Engineer: The target is a nucleotidyltransferase domain-containing protein from Chloroflexota.

Target sequence: MTVGVREQTMETVHQDTRREHSETLRLDEVDLVAFLATQPDVIAAYLFGSLAEERATPRSDVDIAILFADASDPLAVGDRQLQLMGELERFADREVDVVVLNTAPPVLQHQVLRHGRLLYERNRRARVDFEVRAGQMYADLQPMRDFFRRALFQEIREGRFGGRR

Starting minibinder: MSRRSRRRARRRIQRRLVHFLLRVLGRPFGVSPEIVREIQESDELERTVEALGPDATIDDLIDLAIEFVLEYRAAYQ

A model of the two together, with the target as the first chain:
């Protein structure tokens, strides 16, 4: 083991280990979950994105998806989304993005449910019922997505982007 | 090139790709260029692209663009 090779290898592993340890200390999940438990309109919360997939860097945002009990009023939901973004930042040393899972596009709901990690649930039955409905909606849209995908690729193949001639 | 620079470059490419896909999808589905621009400029689209993350596949971005066109087309019919 040469000093140069050993030094680079050991130094790189040592620095990577330190950064990985620092990154895991940057979200206080215990206190975050305790806070969510005080919020009666929150049915469930998921961590998703780079933190959930163990690909976080020091500059990765924290991505939280929130399932609300009632998302029928878009203005009220939007206000709560912004409030939660502000309040959850005290549990992280970086920006926290909040996604309203109730109204997210089906592709994003699917990503959160497939790749995310459940942080908190108030009502397991409501959460499971939502997950079943989201899966059904995603599947129900597949024929329409397939049709539009074919139309998209036909436009690309024929080169008719915005111009007719 | 650092990981941070690569991640920002990926996000810019993703946003440009989604904007391109929306433009191509508008014509065959009868969505005017004005409505396409409205979708492209919406906070909802930008937040959704960011939420999908830099590792989103091209298929995810195509599906996102289709879902937005469908939503806006239904709202303007």
């Amino acid at each position: 083991m040469t000093v140069g090779v050993r030094e680079q290898t050991m130094e790189t592993v040592h620095q990577d280990t330190r950064r990985e340890h620092s990154e895991t200390l940057r979200l206080d999940e215990v206190d975050l979950v305790a806070f969510l438990a005080t919020q009666p309109d929150v049915i469930a919360a998921y961590l998703f994105g780079s933190l959930a997939e163990e690909r976080a860097t020091p500059r990765s945002d924290v991505d939280i998806a929130i399932l609300f009990a009632d998302a029928s009023d878009p203005l009220a939901v939007g206000d709560r989304q912004l409030q939660l973004m502000g309040e959850l930042e005290r549990f992280a040393d970086r920006e926290v993005d909040v996604v309203v899972l109730n109204t997210a596009p089906p592709v994003l709901q699917h990503q959160v449910l497939r790749h995310g990690r459940l942080l908190y649930e108030r009502n397991r039955r409501a959460r499971v019922d939502f997950e079943v409905r989201a899966g059904q909606m995603y599947a129900d849209l597949q024929p329409m997505r397939d049709f539009f995908r074919r139309a998209l690729f036909q436009e690309i193949r024929e080169g008719r982007f915005g111009g007719r001639r | 090139m650092s990981r941070r620079s690569r991640r920002r470059a990926r996000r810019r490419i993703q946003r440009r790709l989604v904007h391109f896909l929306l433009r191509v999808l508008g014509r065959p589905f009868g969505v005017s260029p004005e409505i396409v621009r409205e979708i492209q400029e919406s906070d909802e689209l930008e937040r959704t692209v960011e939420a999908l993350g830099p590792d989103a596949t091209i298929d995810d971005l195509i599906d996102l663009a289709i879902e937005f066109v469908l939503e806006y087309r239904a709202a303007y019919q």

All structures and binding effects here are computed estimates, untested by experiment.

Is the E50H, L70M mutant an improvement or a regression against the starting template?

Analyst: A predicted improvement, so it becomes the template. Binder Glu50 sits near the like-charged target Asp97, whereas histidine hydrogen-bonds to Asp97 and Asp61. On binder helix 4, Met70 keeps leucine's contacts with target Met144 and Phe148 and also reaches Leu141. Either replacement could be responsible.

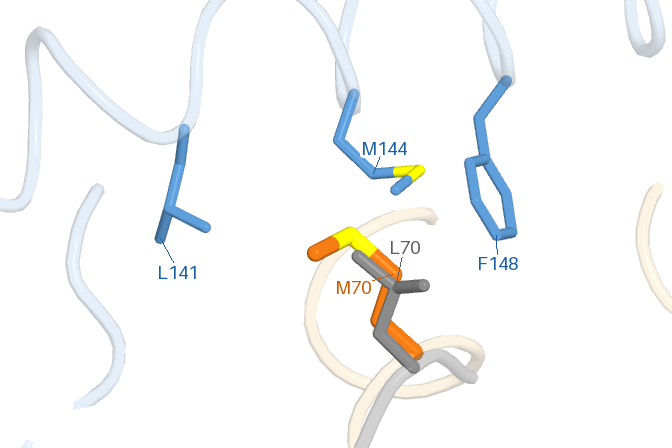
L70M beside target Leu141, Met144 and Phe148, with the old side chain gray, the new orange and the target blue. Dashes in these pictures mark polar contacts in a single prediction; the text counts only contacts that most of the models share.

Engineer: Should P28L, H50E, D59E bind worse than the template?

Analyst: No, it is predicted to bind about the same, and the template stays. Binder Leu28 meets target Ala151 and Glu155 as proline does. Position 50 loses its hydrogen bonds, and position 59 its salt bridge and backbone hydrogen bond to target Arg149, so these bonds may be dispensable.

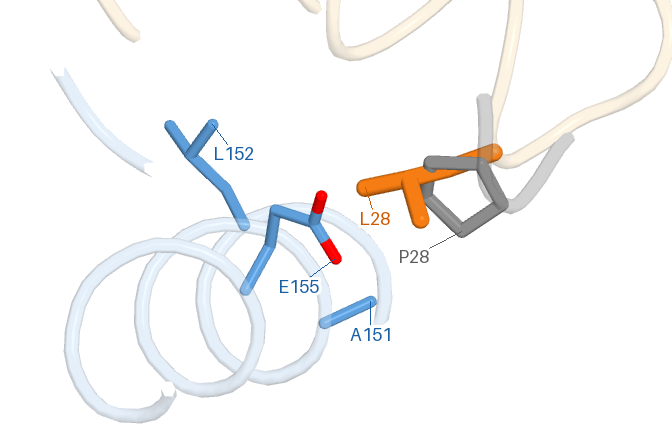
P28L near target Ala151, Leu152 and Glu155.

Engineer: Is L52Y, D59E a gain or a loss?

Analyst: A predicted loss. On binder helix 3, Leu52 rests against target Leu108 and Gln111, which tyrosine only grazes. Glu59 again gives up the Arg149 bonds, but the previous mutant tolerates that, making the bulky tyrosine the likelier cause.

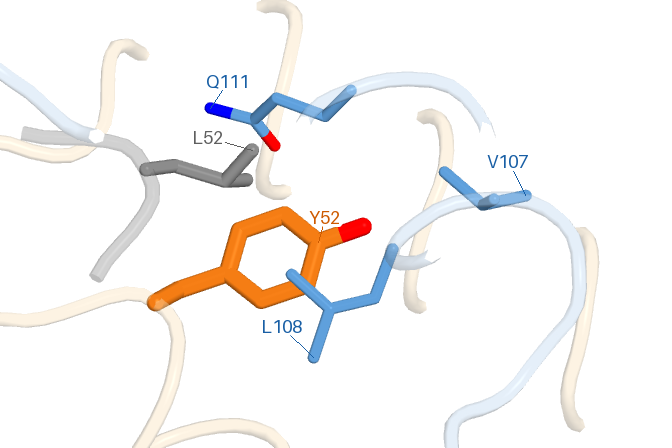
L52Y near target Val107, Leu108 and Gln111.

Engineer: Stronger or weaker with T48E, A51S?

Analyst: Much weaker in the prediction, with no reliable docking. Binder Thr48 lies against target Pro105 and Leu108, and Ala51 against Phe48 and Leu108. This greasy patch probably disfavors added charge or polarity.

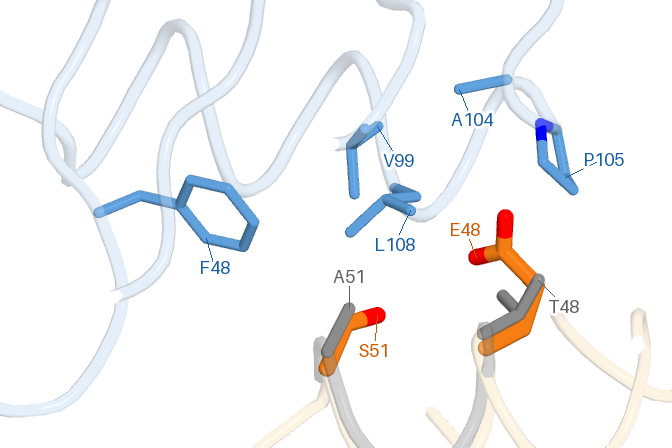
T48E and A51S overlaid on the template's pose, near target Phe48, Pro105 and Leu108.

Engineer: Does L64N, E67R increase binding, decrease it or leave it unchanged?

Analyst: Predicted binding decreases sharply, and the placement is uncertain. Binder Leu64 covers target Pro105 and Val107, while Glu67 hydrogen-bonds to the Val107 backbone and pairs with Arg145. Asparagine may cover that nonpolar surface poorly, and arginine could repel Arg145.

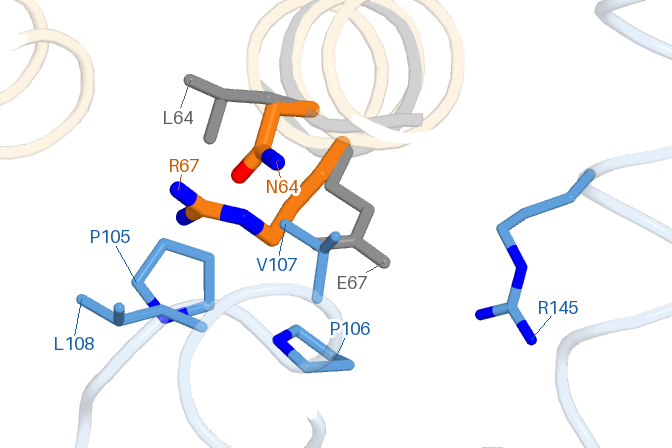
L64N and E67R overlaid on the template's pose, near target Pro105, Val107 and Arg145.

Engineer: Is R27L, L64F an improvement or a regression?

Analyst: A large predicted regression, without a dependable pose. Arg27, on binder helix 1, leans on target Glu155, whose charge leucine cannot complement. Phenylalanine at 64 stays hydrophobic but may crowd target Pro105 and Val107.

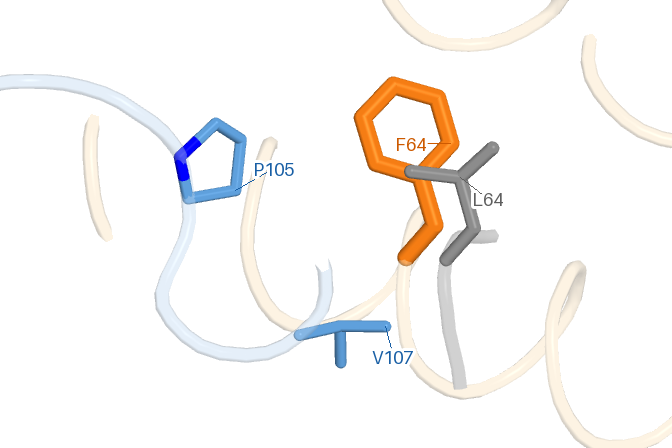
L64F beside target Pro105 and Val107.

Engineer: Should R23V, E67R bind worse?

Analyst: Yes, far worse by prediction, with no convincing placement. Binder Arg23 has no consistent target contact, so suspicion falls again on the positive charge introduced near target Arg145.

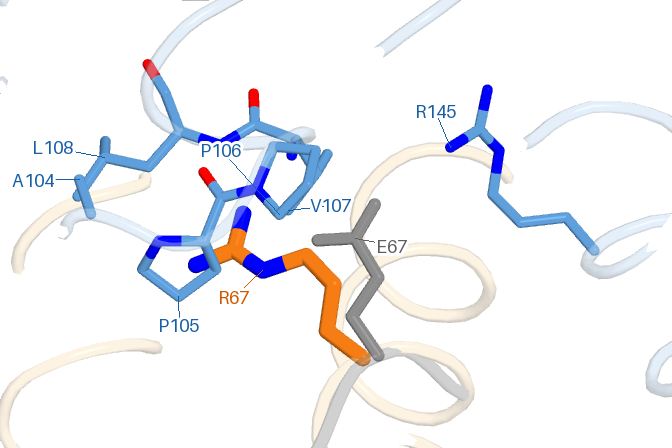
E67R overlaid on the template's pose, near target Pro106, Val107 and Arg145.

Engineer: Is D60S, I62V a gain or a loss?

Analyst: A predicted wash, leaving the template in place. Serine drops binder Asp60's hydrogen bond to target Gln111. Binder Val62 keeps isoleucine's contact with target Leu152 and trades Arg149 for Phe153, so a smaller hydrophobic residue seems adequate.

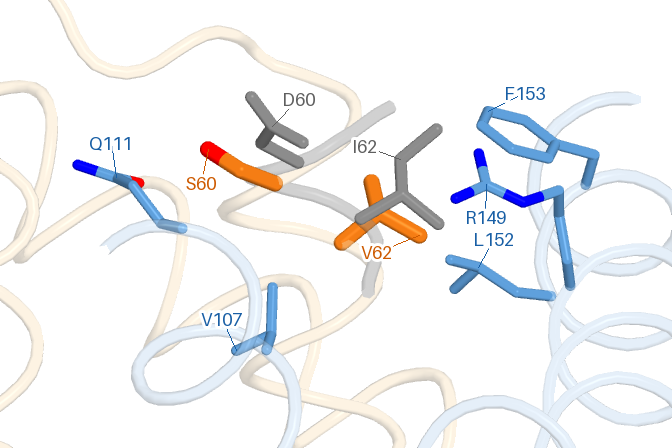
D60S and I62V near target Gln111, Arg149, Leu152 and Phe153.

Engineer: Stronger or weaker with E67W, F68Q?

Analyst: Predicted stronger, and this becomes the template. Binder Trp67 gives up glutamate's bonds to target Val107 and Arg145 but lies against Pro105, Pro106 and Leu141. Binder Gln68 only skims Pro105, where phenylalanine sat firmly. The broad indole ring plausibly repays the lost polar bonds, though neither replacement is assessed alone.

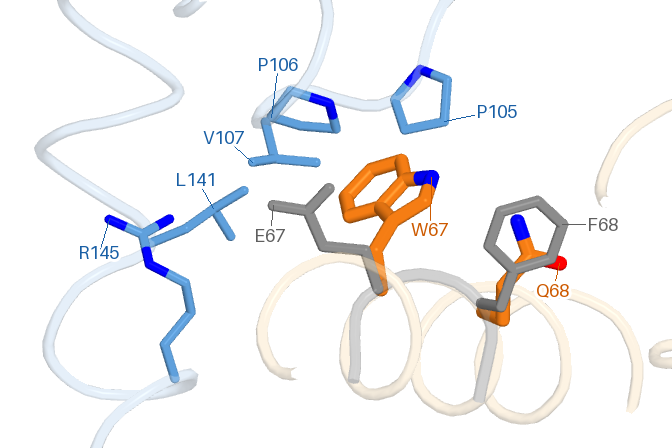
E67W and F68Q near target Pro105, Pro106, Leu141 and Arg145.

Engineer: How would you classify the effect of D55E, D60L, M70W on binding?

Analyst: Greatly decreased in the model, with no trustworthy pose. Binder Asp55, in a loop, pairs with target Arg55, Asp60 hydrogen-bonds to target Gln111, and Met70 nestles against target Met144 and Phe148. Glutamate lengthens the reach, leucine cannot make that hydrogen bond, and tryptophan adds bulk. Their effects cannot be separated.

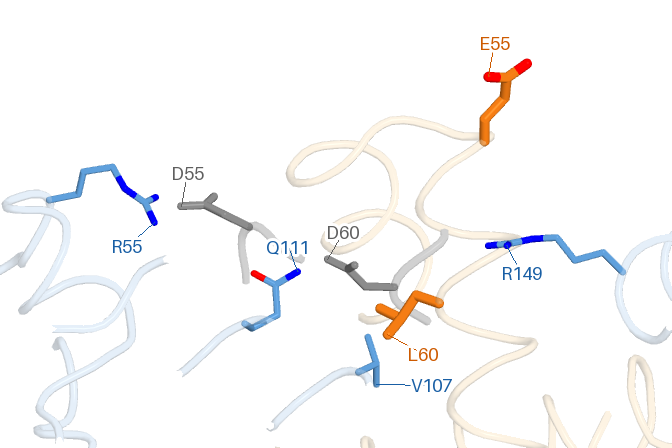
D55E and D60L overlaid on the template's pose, near target Arg55, Val107 and Gln111.

Engineer: Is L21E, L52I, L64F an improvement or a regression?

Analyst: A severe predicted regression, with the docking unresolved. Binder leucines 21, 52 and 64 meet target Leu152, Leu108 and Pro105, respectively. Glutamate brings charge to a nonpolar contact, while isoleucine and phenylalanine alter the shape, and any could disturb the fit.

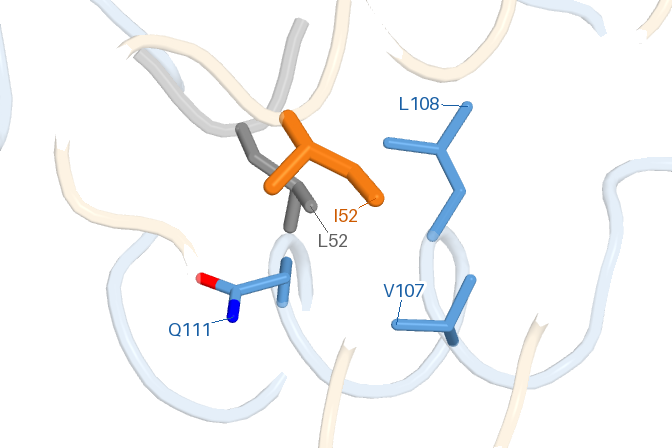
L52I near target Val107, Leu108 and Gln111.

Engineer: Should F20A, P28A, H50Y bind worse?

Analyst: Yes, it is expected to bind far worse, and the pose shifts. Binder Ala20 loses phenylalanine's contacts with target Ile156 and Phe161, and Ala28 scarcely reaches target Glu155. Binder Tyr50 touches target Asp97 without histidine's hydrogen bonds. New salt bridges elsewhere apparently fail to compensate.

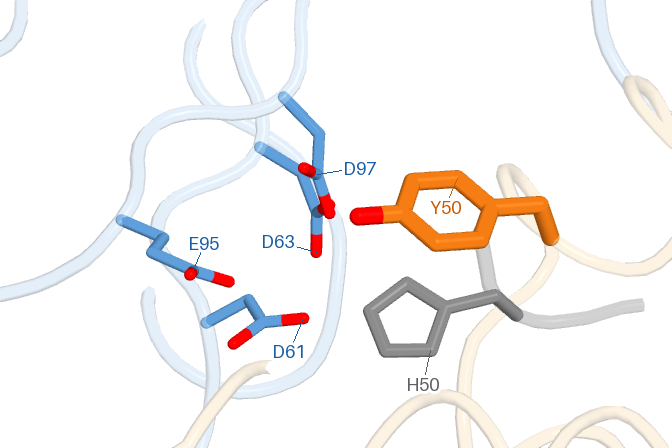
H50Y near target Asp61, Glu95 and Asp97.

Engineer: Is R3L, V24A, D63E a gain or a loss?

Analyst: A predicted gain, making it the template. Binder Glu63 keeps aspartate's contacts with target Val107 and Arg145 and its Arg149 salt bridge, and the longer chain adds a hydrogen bond to Tyr138. Binder position 3 makes no lasting contact either way, and Ala24 loosens valine's hold around target Leu152 and Glu155. Glu63 is the likeliest contributor, though it is not isolated.

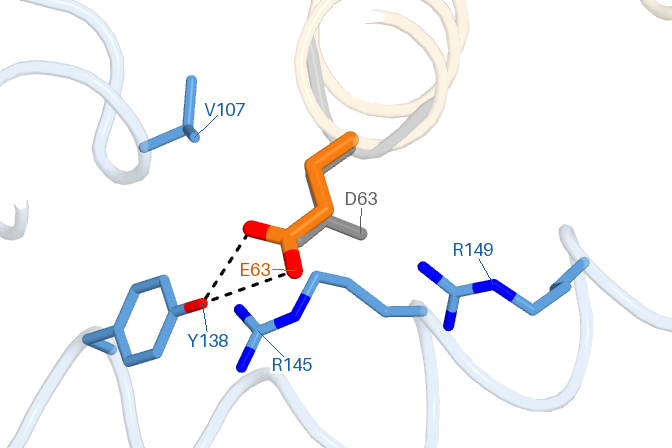
D63E among target Val107, Tyr138, Arg145 and Arg149.

Engineer: Stronger or weaker with L52Y, M70W?

Analyst: Predicted much weaker. Binder Tyr52 still meets target Leu108 and adds Val107, while Trp70 retains target Met144 and Phe148. These contacts alone don't explain the drop. Binder Asp60 loses target Val107 and Glu63 lies less closely against Tyr138, so the larger rings may unsettle their neighbors.

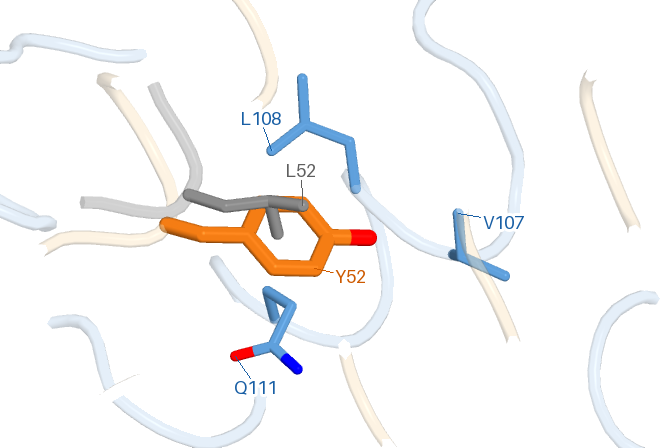
L52Y beside target Val107, Leu108 and Gln111.

Engineer: Does L64I, I66Y increase binding, decrease it or leave it unchanged?

Analyst: It strongly decreases predicted binding. Binder Ile64 keeps target Pro105 and adds Val107. Binder Tyr66 keeps target Phe148 but exchanges Arg149 for Met144 and Arg145. Meanwhile, binder Leu25 loses target Leu152, and Arg27 and Pro28 lose close contact with target Glu155, suggesting that reshaping helix 4 loosens helix 1.

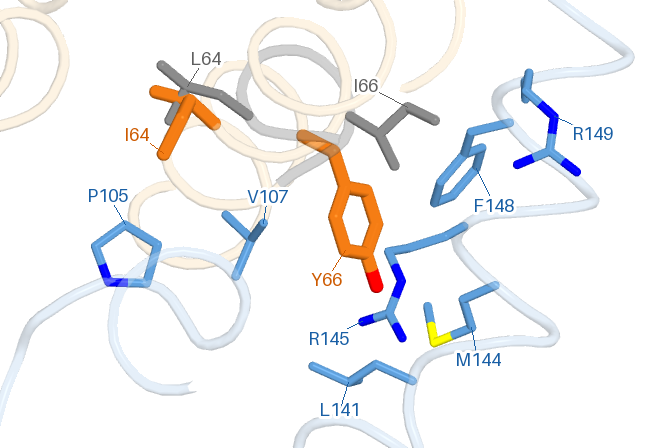
L64I and I66Y near target Pro105, Val107, Met144 and Phe148.

Engineer: Is L3V, D55W, I62E an improvement or a regression?

Analyst: A major predicted regression. Binder Val3 merely brushes the target, and Trp55 lies against target Arg55 without aspartate's salt bridge. Binder Glu62 pairs with target Arg149 but abandons isoleucine's contacts with Leu152 and Phe153. The new charge pair probably cannot offset those losses.

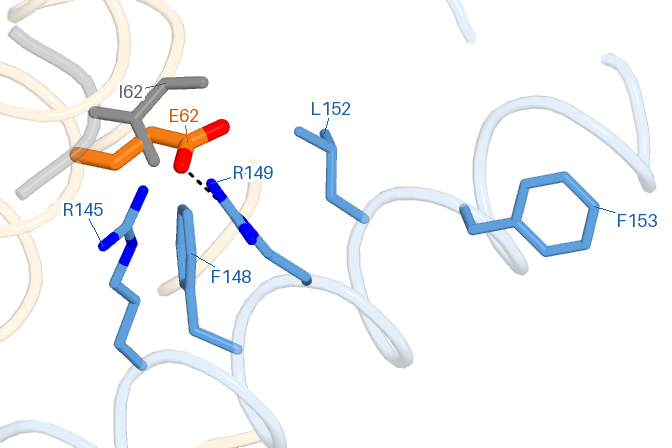
I62E near target Arg149, Leu152 and Phe153.

Engineer: Which design comes out best?

Analyst: The template carrying R3L, V24A, E50H, D63E, E67W, F68Q and L70M. It is predicted to bind far better than the start, with a confidently modeled interface.

Final sequence: MSLRSRRRARRRIQRRLVHFLLRALGRPFGVSPEIVREIQESDELERTVHALGPDATIDDLIELAIWQVMEYRAAYQ

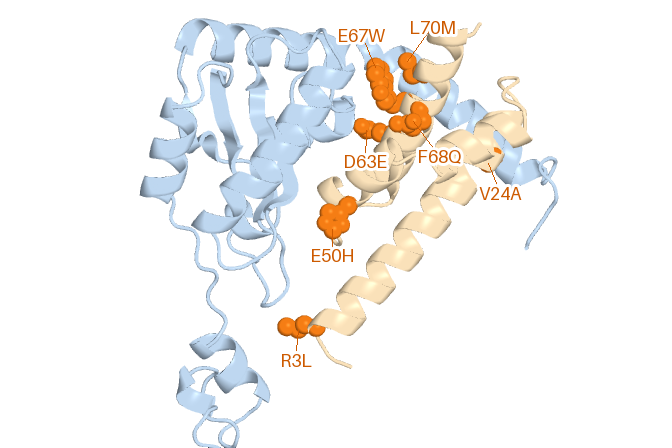
The final complex, with the target pale blue, the binder pale orange and side chains differing from the start as orange spheres.

Engineer: What does this target want from a binder?

Analyst: The predictions favor well-fitted hydrophobic coverage of two regions. Around target Phe48 and Pro105 to Leu108, they favor binder Thr48, small Ala51, leucines at 52 and 64, and a broad tryptophan at 67. Along the target helix from Leu141 to Ile156, they favor binder Phe20, Leu21, Leu25, Phe29, isoleucine or valine at 62, Ile66 and flexible Met70.

Among polar contacts, the best design pairs binder Glu63 with target Tyr138 and Arg149, binder Asp55 with target Arg55, and binder Arg27 with target Glu155. Binder His50 complements target Asp61 and Asp97, but its bonds, like those of binder Asp59 and Asp60, appear less essential.

The models disfavor mutants with added charge at binder positions 21, 48 or 62, arginine at 67, large rings at 52, 64, 66 or 70, or alanine at 20. Because replacements always come in combinations, each single-position preference remains an inference.